Editing an antibody Fv against a CRM domain-containing protein

The target is a CRM domain-containing protein from Bacillales: MLTATQKRFLRKEAHNIQPIFQVGKGSVSPNLIIQVKEALEARELIKISILQNCEEDKQTVAEKISSRTGADIVQVIGRTIILYKTSVNKQQIKLP

The starting Fv, numbered sequentially along each chain: VH: DVKLQESGGGLVQPGGSLKLSCAASGFTFSSYQMSWVRQTPEKRLEWVAYISTNGGTTYYPDTVKGRFTISRDNAKNTLYLQMNSLKEDTAMYYCARYNASGDDFYAMDVWGAGTTVTVSS VL: DIQMTQSPSSLSASLGGKVTITCKASQDIDDFLAWYQHKPGKGPRLLIHYNGKRAPGIPSRFSGSGSGRDYSFSISNLEPEDIATYYCLQFDFKGTFGGGTKLEIK

In silico complex, binder last:
């Protein structure tokens, strides 16, 4: 289980990461989930931005992506979602 | 073979507590999201808890939120459900694994046979 | 929350026949629908998930279809082992189950 210390560490590590996906009017599509799963396997920690034309609530968007990928929600701040999932094949981030 | 086995059910008084376990084997447990689902005496199925692969994210329906806690120990390949303040919670409780392959990873594809919880005075 | 209305609540059919079960969602669930078979003493068995896809090892006589809010599940060439209760599940968001359909074969 991720601890409060580990979540704080991940939020700090995410400071310089740029969003690599955008969620727009179509919200959380199956193709987005496939891409997010692949990115999590490759990078473990990613950012997703929610565009202004997305009509779904940002917390709902975050929960859908989290539940459909198995990732942890590290933070939802402004219109940015930070996700973490340990890589199956190549663990990169060492949690405190 | 892929297998899930629940345990820890039993008879408990109203207001009491009970902790369920689910032992996983035949797959890499830490790579899969898990849930608990219950079947009521009226034969309705109801999702009651969700947990992410690392265990940092959990979800509950309002009916059990604040009373039930899902947890996992990935080193022991075990899923848990702590149930407190029991009342209208009599049911058969199942643990379930989400499909992690391809584009269909969030359908629950493997279930245990269940463990019975009875809340009675 | 998304409500699922499953019908009928029970069915009786002959061996070798075909049955169809429907589920209607209270809102568009975008094909995030699964069908389960449940027999006493066992855990539910996944038959069909997203876009009518059969789970591994499920015979082609089980099929699912639909879109938006309206979904159907069919079993053709009914066999004795198909005696069970069948449930739909929407898993678009915070999954909810239909009320179930008990299938009897005479």
């Amino acid at each position: 289980m991720l601890t409060a210390t580990q979540k704080r560490f991940l939020r700090k590590e995410a400071h310089n990461i740029q969003p690599i996906f955008q969620v727009g009017k179509g919200s959380v599509s199956p193709n987005l989930i496939i891409q997010v799963k692949e990115a999590l396997e490759a990078r473990e920690l990613i950012k997703i931005s929610i565009l202004q034309n997305c009509e779904e609530d940002k917390q709902t968007v975050a929960e859908k992506i989290s539940s459909r990928t198995g990732a942890d929600i590290v933070q939802v701040i402004g219109r940015t979602i930070i996700l973490y999932k340990t890589s199956v094949n190549k663990q990169q981030i060492k949690l405190p | 073979d892929v297998k899930l086995q629940e345990s820890g059910g039993g008879l408990v008084q109203p207001g009491g507590s009970l902790k369920l376990s689910c032992a996983a084997s035949g797959f890499t447990f830490s790579s899969y999201q898990m849930s608990w689902v219950r079947q009521t005496p009226e034969k309705r199925l109801e999702w009651v808890a969700y947990i992410s692969t690392n265990g940092g994210t959990t979800y509950y329906p309002d009916t059990v939120k604040g009373r039930f806690t899902i947890s996992r120990d990935n080193a022991k390949n075990t899923l848990y459900l702590q149930m407190n303040s029991l009342k209208e919670d009599t049911a058969m409780y199942y643990c379930a694994r989400y499909n992690a392959s391809g584009d269909d990873f969030y359908a629950m594809d493997v279930w245990g046979a269940g463990t019975t919880v009875t809340v009675s005075s | 929350d998304i409500q699922m209305t499953q019908s009928p609540s029970s069915l009786s059919a002959s061996l070798g026949g075909k049955v169809t079960i429907t589920c209607k969602a209270s809102q568009d669930i975008d094909d995030f629908l699964a069908w389960y078979q449940h027999k006493p003493g066992k855990g539910p068995r996944l038959l069909i998930h997203y876009n009518g896809k059969r789970a591994p090892g499920i015979p082609s006589r089980f099929s699912g279809s639909g879109s938006g809010r309206d979904y159907s599940f069919s079993i053709s060439n009914l066999e004795p082992e198909d005696i069970a209760t069948y449930y739909c599940l929407q898993f678009d968001f915070k999954g909810t189950f239909g009320g179930g359909t008990k299938l009897e074969i005479k």

All structures here are models, and the effects on binding are computed estimates that no experiment has tested.

1. The first step pairs heavy-chain G102D and Y106L in CDR-H3. G102 has no stable target contact, while Y106 lies against target R68. The pair is expected to reduce affinity, so the starting design remains the incumbent. D102 grazes target K37, L106 rests on target S67, and light-chain Y50 leaves target P30. Losing an aromatic ring beside arginine may be the cost, though the two edits are not separated.

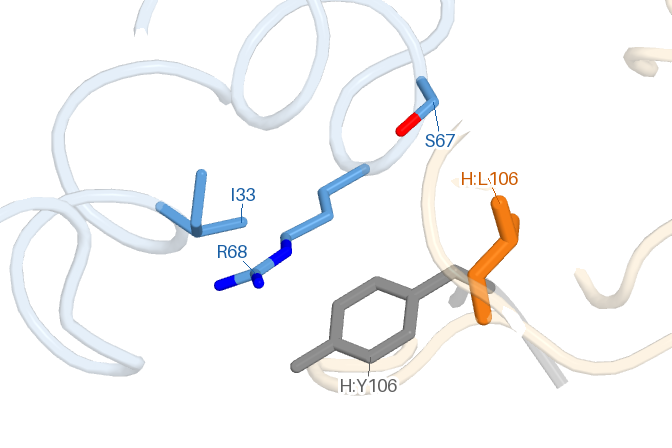
Heavy-chain Y106L near target I33, S67 and R68, with the old side chain gray, the new one orange and target residues blue. Only one of the repeated predictions is pictured each time, with dashes for its possible hydrogen bonds; the description keeps to bonds found in a majority of the models.

2. Heavy-chain T57H comes with heavy-chain G102W. In CDR-H2, T57 hydrogen-bonds through its backbone to target D72 and also bonds to the backbone of target I73; G102 has no regular partner. The variant is a far poorer predicted binder and is dropped. It has no reliable modelled placement, so its contacts cannot be read, but either larger side chain could crowd the interface.

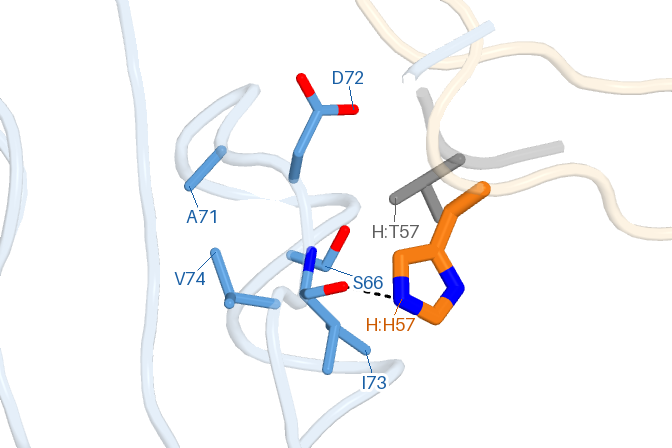
Heavy-chain T57H with target S66, D72 and I73.

3. Heavy-chain T57I alone changes the threonine that bonds to target D72 and I73. Predicted affinity falls sharply, and the incumbent stays. The binding geometry is uncertain. Isoleucine keeps threonine's branching but adds bulk and lacks the hydroxyl, which suggests that this site beside a target strand needs a small polar side chain.

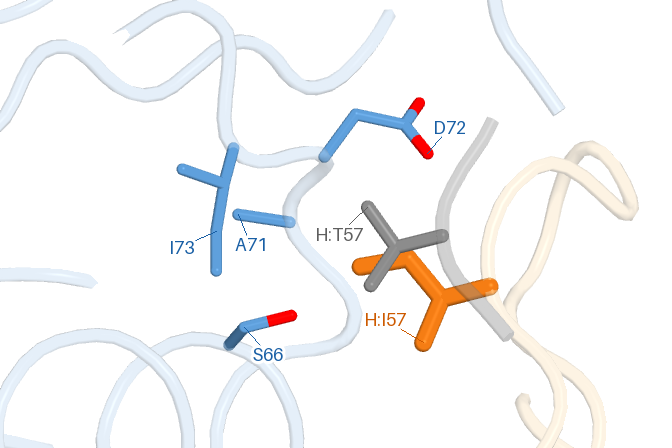
Heavy-chain T57I with target A71, D72 and I73.

4. This step combines heavy-chain Q33W and F105E. Q33, in CDR-H1, hydrogen-bonds to the backbone of target S67 and lies against target G70; F105, in CDR-H3, makes no lasting target contact. The edits are expected to hurt badly and are discarded. No dependable arrangement of the complex emerges. Tryptophan may fit poorly so close to the target backbone, or glutamate may unsettle CDR-H3.

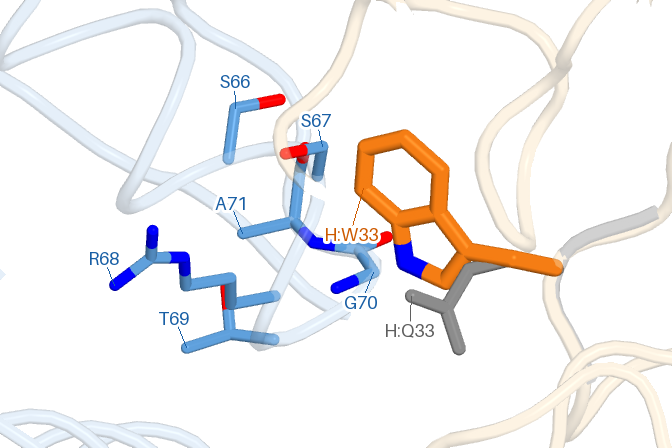
Heavy-chain Q33W, overlaid on the incumbent's pose, with target S67 and G70.

5. Heavy-chain Q33Y is joined by heavy-chain N54D. Q33 meets target S67 and G70, while N54, in CDR-H2, rests on target Y84 and hydrogen-bonds to target T86. The result is a much poorer predicted binder, and neither edit is kept. With its placement unresolved, a bulky ring at 33 and a new negative charge in the loop facing target D72 are both possible causes.

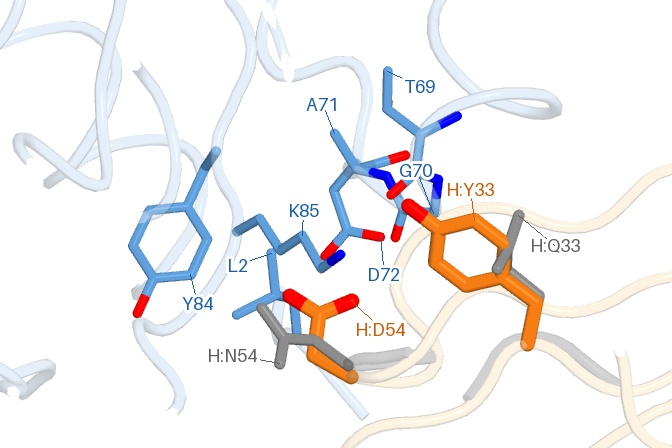
Heavy-chain Q33Y and N54D, overlaid on the incumbent's pose, with target G70, D72 and Y84.

6. Light-chain F93N replaces a CDR-L3 ring that lies across target T60, E63 and K64. Predicted affinity is essentially unchanged, and the incumbent keeps F93. Asparagine only brushes the same three helix residues, so the ring's packing probably contributes little.

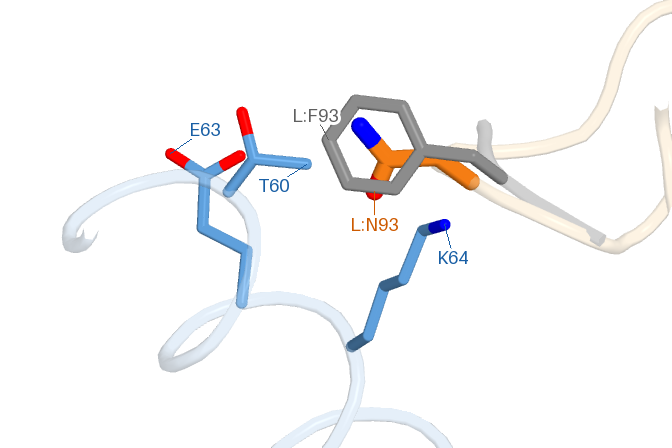
Light-chain F93N with target T60, E63 and K64.

7. Light-chain F32R changes a CDR-L1 residue that sits against target R68. The edit is expected to enhance affinity, and the variant becomes the incumbent. R32 still lies against R68, bringing two positive charges close, so the local contact does not explain the gain. Elsewhere, the backbone of heavy-chain D103 gains a hydrogen bond to target K37, and heavy-chain D104 settles on target P30 and I33. Light-chain Y50 leaves P30, and light-chain D92 loses its salt bridge to target K64. The benefit may come indirectly, from closer engagement of CDR-H3.

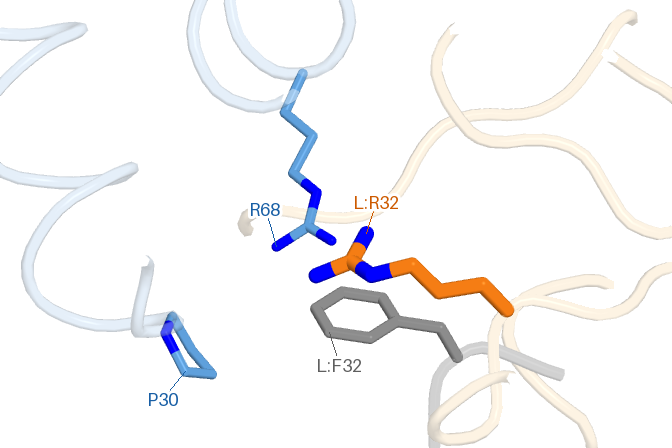
Light-chain F32R with target P30 and R68.

8. Heavy-chain Q33E alters the glutamine that touches target G70 and bonds to the backbone of target S67. A large loss of affinity is predicted, and the edit is rejected. The model offers no trustworthy contacts. Glutamate has nearly glutamine's shape, but it is charged and its side chain cannot donate a hydrogen bond, so the neutral amide is probably what matters.

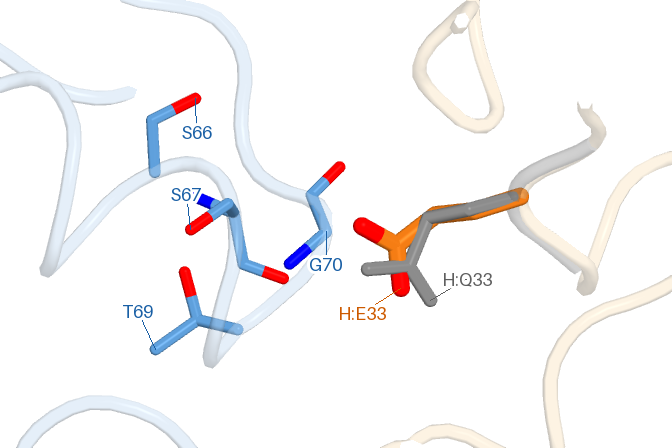
Heavy-chain Q33E, overlaid on the incumbent's pose, with target S67 and G70.

9. Heavy-chain Y59K and S101T are made together. Y59 leans on target E63, and the S101 backbone hydrogen-bonds to target K37. This pair is expected to reduce affinity greatly, leaving the incumbent in place. T101 keeps the K37 bond, while K59 bonds to the backbone of E63 without forming a salt bridge. Heavy-chain N54 parts from target Y84, light-chain F93 from target T60, and heavy-chain Y106 loses a hydrogen bond to the target S67 backbone. These scattered losses suggest a shifted fit, which either edit could cause.

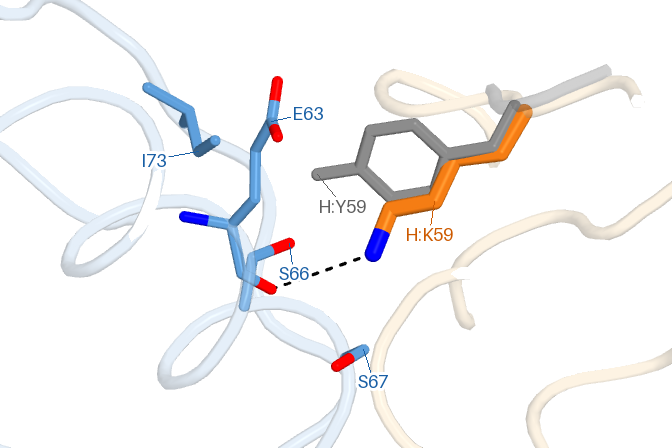
Heavy-chain Y59K with target E63, S66 and S67.

10. Heavy-chain S52G changes a CDR-H2 serine that hydrogen-bonds to target D72. The variant is a poorer predicted binder, so serine stays. Glycine scarcely reaches D72, and the bond from heavy-chain Y106 to target S67 also goes. The likeliest cost is the missing hydroxyl, a good partner for a carboxylate.

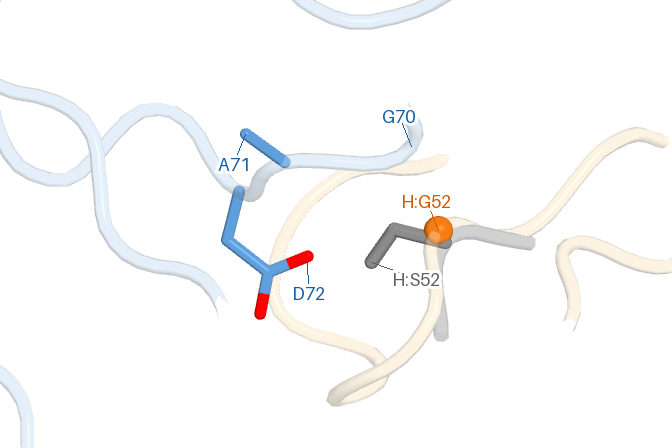
Heavy-chain S52G with target G70, A71 and D72.

11. Heavy-chain G102D is paired with light-chain K94R. G102 now skims target I34 and K37, and K94, in CDR-L3, has no consistent target contact. The combination is expected to help, and both edits join light-chain R32 in the incumbent. D102 still only skims the same residues, whereas R94 lies against target E63 and forms a salt bridge with it. Light-chain D92 gains a backbone hydrogen bond to target R68, and heavy-chain Y106 loses its bond to target S67. Arginine's longer reach and broad charged tip plausibly explain the gain, but neither edit is tested alone.

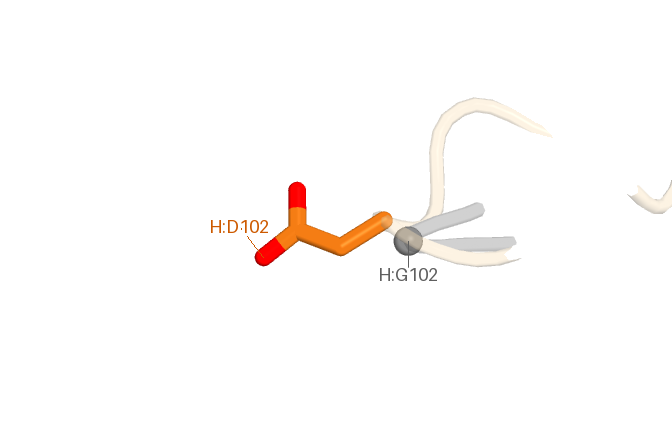
Heavy-chain G102D, with no target residue near enough to be drawn.

12. Heavy-chain Q33P replaces the glutamine contacting target S67 and G70. It is expected to hurt severely and is not adopted. The Fv cannot be placed with confidence. Proline removes the side-chain amide and constrains the backbone, and the result again fits a need for glutamine's hydrogen bond.

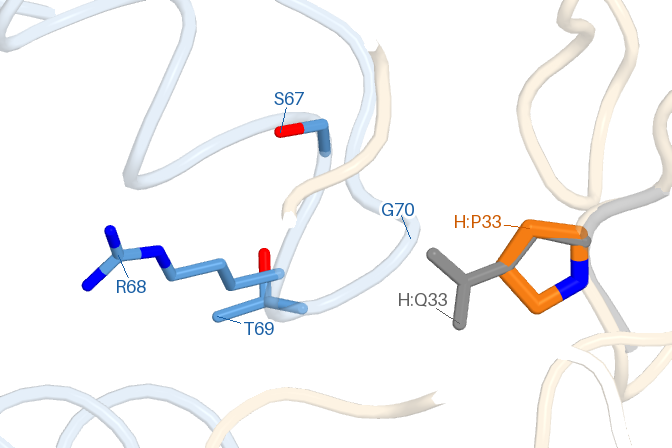
Heavy-chain Q33P, overlaid on the incumbent's pose, with target S67, R68 and G70.

13. This step makes heavy-chain T57L and Y59H. T57 bonds to target D72 and I73, and Y59 rests on target E63. Expected affinity drops steeply, and the incumbent stands. No clear binding mode appears. Leucine, like isoleucine in step 3, is larger than threonine and has no hydroxyl, which could be enough; the histidine's share is unknown.

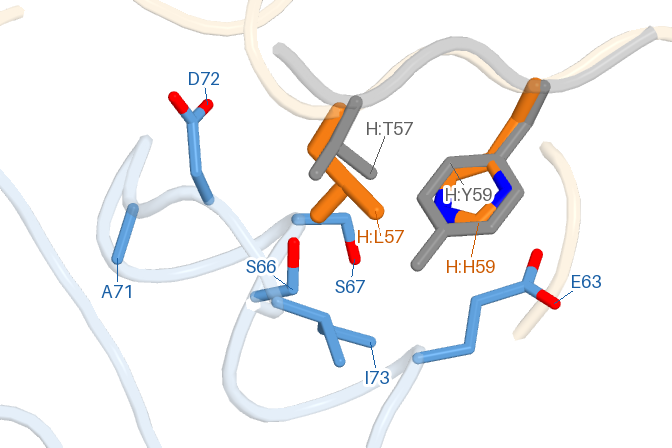
Heavy-chain T57L and Y59H, overlaid on the incumbent's pose, with target E63, D72 and I73.

14. Heavy-chain S52P and G55S both fall in CDR-H2. S52 bonds to target D72, and G55 lightly touches target M1, L2 and D72. Together they give a far poorer predicted binder, which is set aside. Its contacts cannot be assigned reliably. The serine hydroxyl at 52 is lost, as in step 10, and adding proline or removing glycine may also distort the loop.

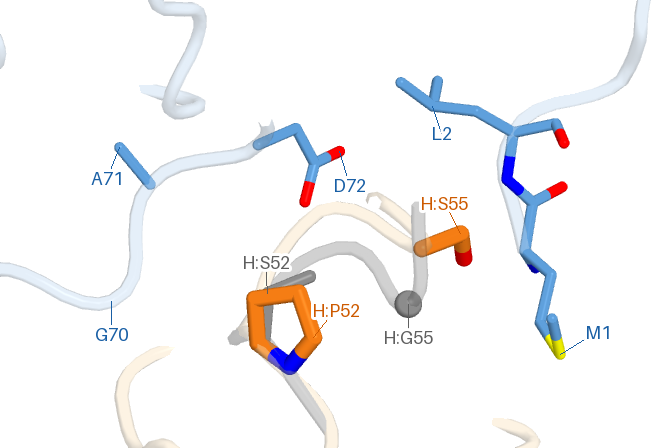
Heavy-chain S52P and G55S, overlaid on the incumbent's pose, with target M1, L2 and D72.

15. Heavy-chain G56P changes a glycine whose backbone hydrogen-bonds to target K7 and D72. The edit is expected to reduce affinity, so glycine is retained. P56 presses against target M1, L2 and D72 without those bonds, while heavy-chain T57 gains packing and another hydrogen bond with D72. Proline has no backbone NH to donate, and the new contacts apparently fail to repay the lost ones.

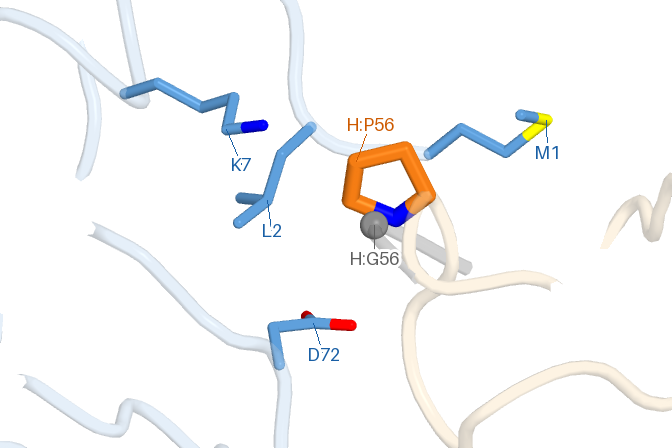
Heavy-chain G56P with target M1, L2, K7 and D72.

16. Heavy-chain G56D accompanies light-chain R32K. G56 bonds to target K7 and D72, and R32 lies against target R68. The variant is a much poorer predicted binder and is not carried forward. Its position on the target is undetermined. Aspartate could repel D72 or strain a turn suited to glycine, but a contribution from the lysine cannot be excluded.

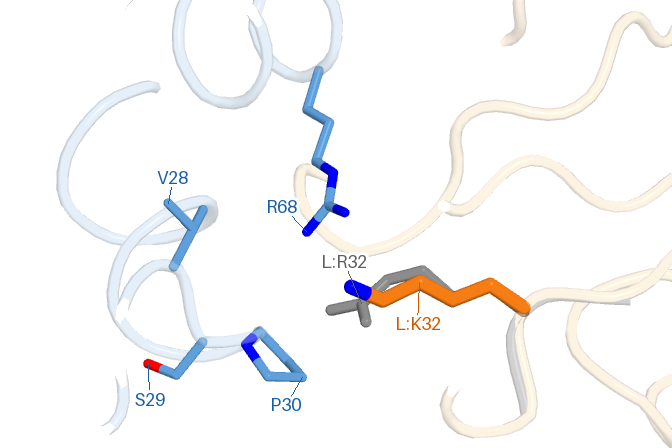
Light-chain R32K, overlaid on the incumbent's pose, with target V28, P30 and R68.

The best design overall is the incumbent from step 11, carrying heavy-chain G102D and light-chain F32R and K94R. It is a far better predicted binder than the start, with a confidently modelled interface.

Its sequence: VH: DVKLQESGGGLVQPGGSLKLSCAASGFTFSSYQMSWVRQTPEKRLEWVAYISTNGGTTYYPDTVKGRFTISRDNAKNTLYLQMNSLKEDTAMYYCARYNASDDDFYAMDVWGAGTTVTVSS VL: DIQMTQSPSSLSASLGGKVTITCKASQDIDDRLAWYQHKPGKGPRLLIHYNGKRAPGIPSRFSGSGSGRDYSFSISNLEPEDIATYYCLQFDFRGTFGGGTKLEIK

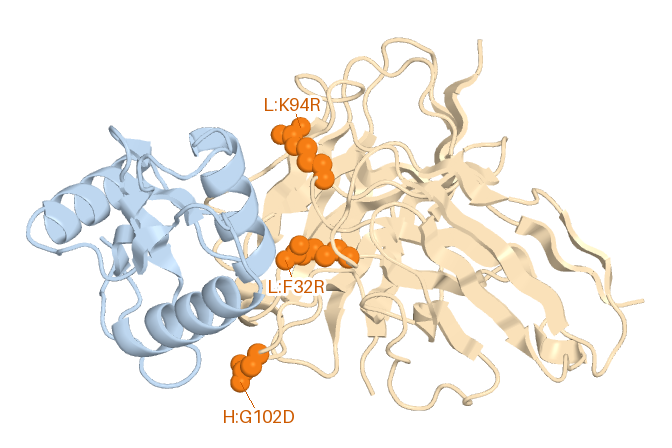
The final complex, with the target pale blue, the binder pale orange and side chains that differ from the start as orange spheres.

The predictions favor a binder that meets the target's backbone and D72 with closely fitted polar groups. On the heavy chain, that means glutamine at 33 for target S67 and G70, serine at 52 and glycine at 56 for target D72, and threonine at 57 for target D72 and I73. Heavy-chain T53 and N54 add hydrogen bonds to target G70 and T86, and Y59 and Y106 lay aromatic rings along the target helix, though none of these four is tested alone. CDR-H3 also reaches target P30, I33 and K37.

On the light chain, the models favor arginine at 32 beside target R68, which also pairs with light-chain D92. They favor arginine at 94 facing target E63, at least alongside heavy-chain G102D, while light-chain position 93 tolerates asparagine. They argue against replacing heavy-chain Q33, even with glutamate, and against putting proline, extra bulk or negative charge into the CDR-H2 turn around target D72.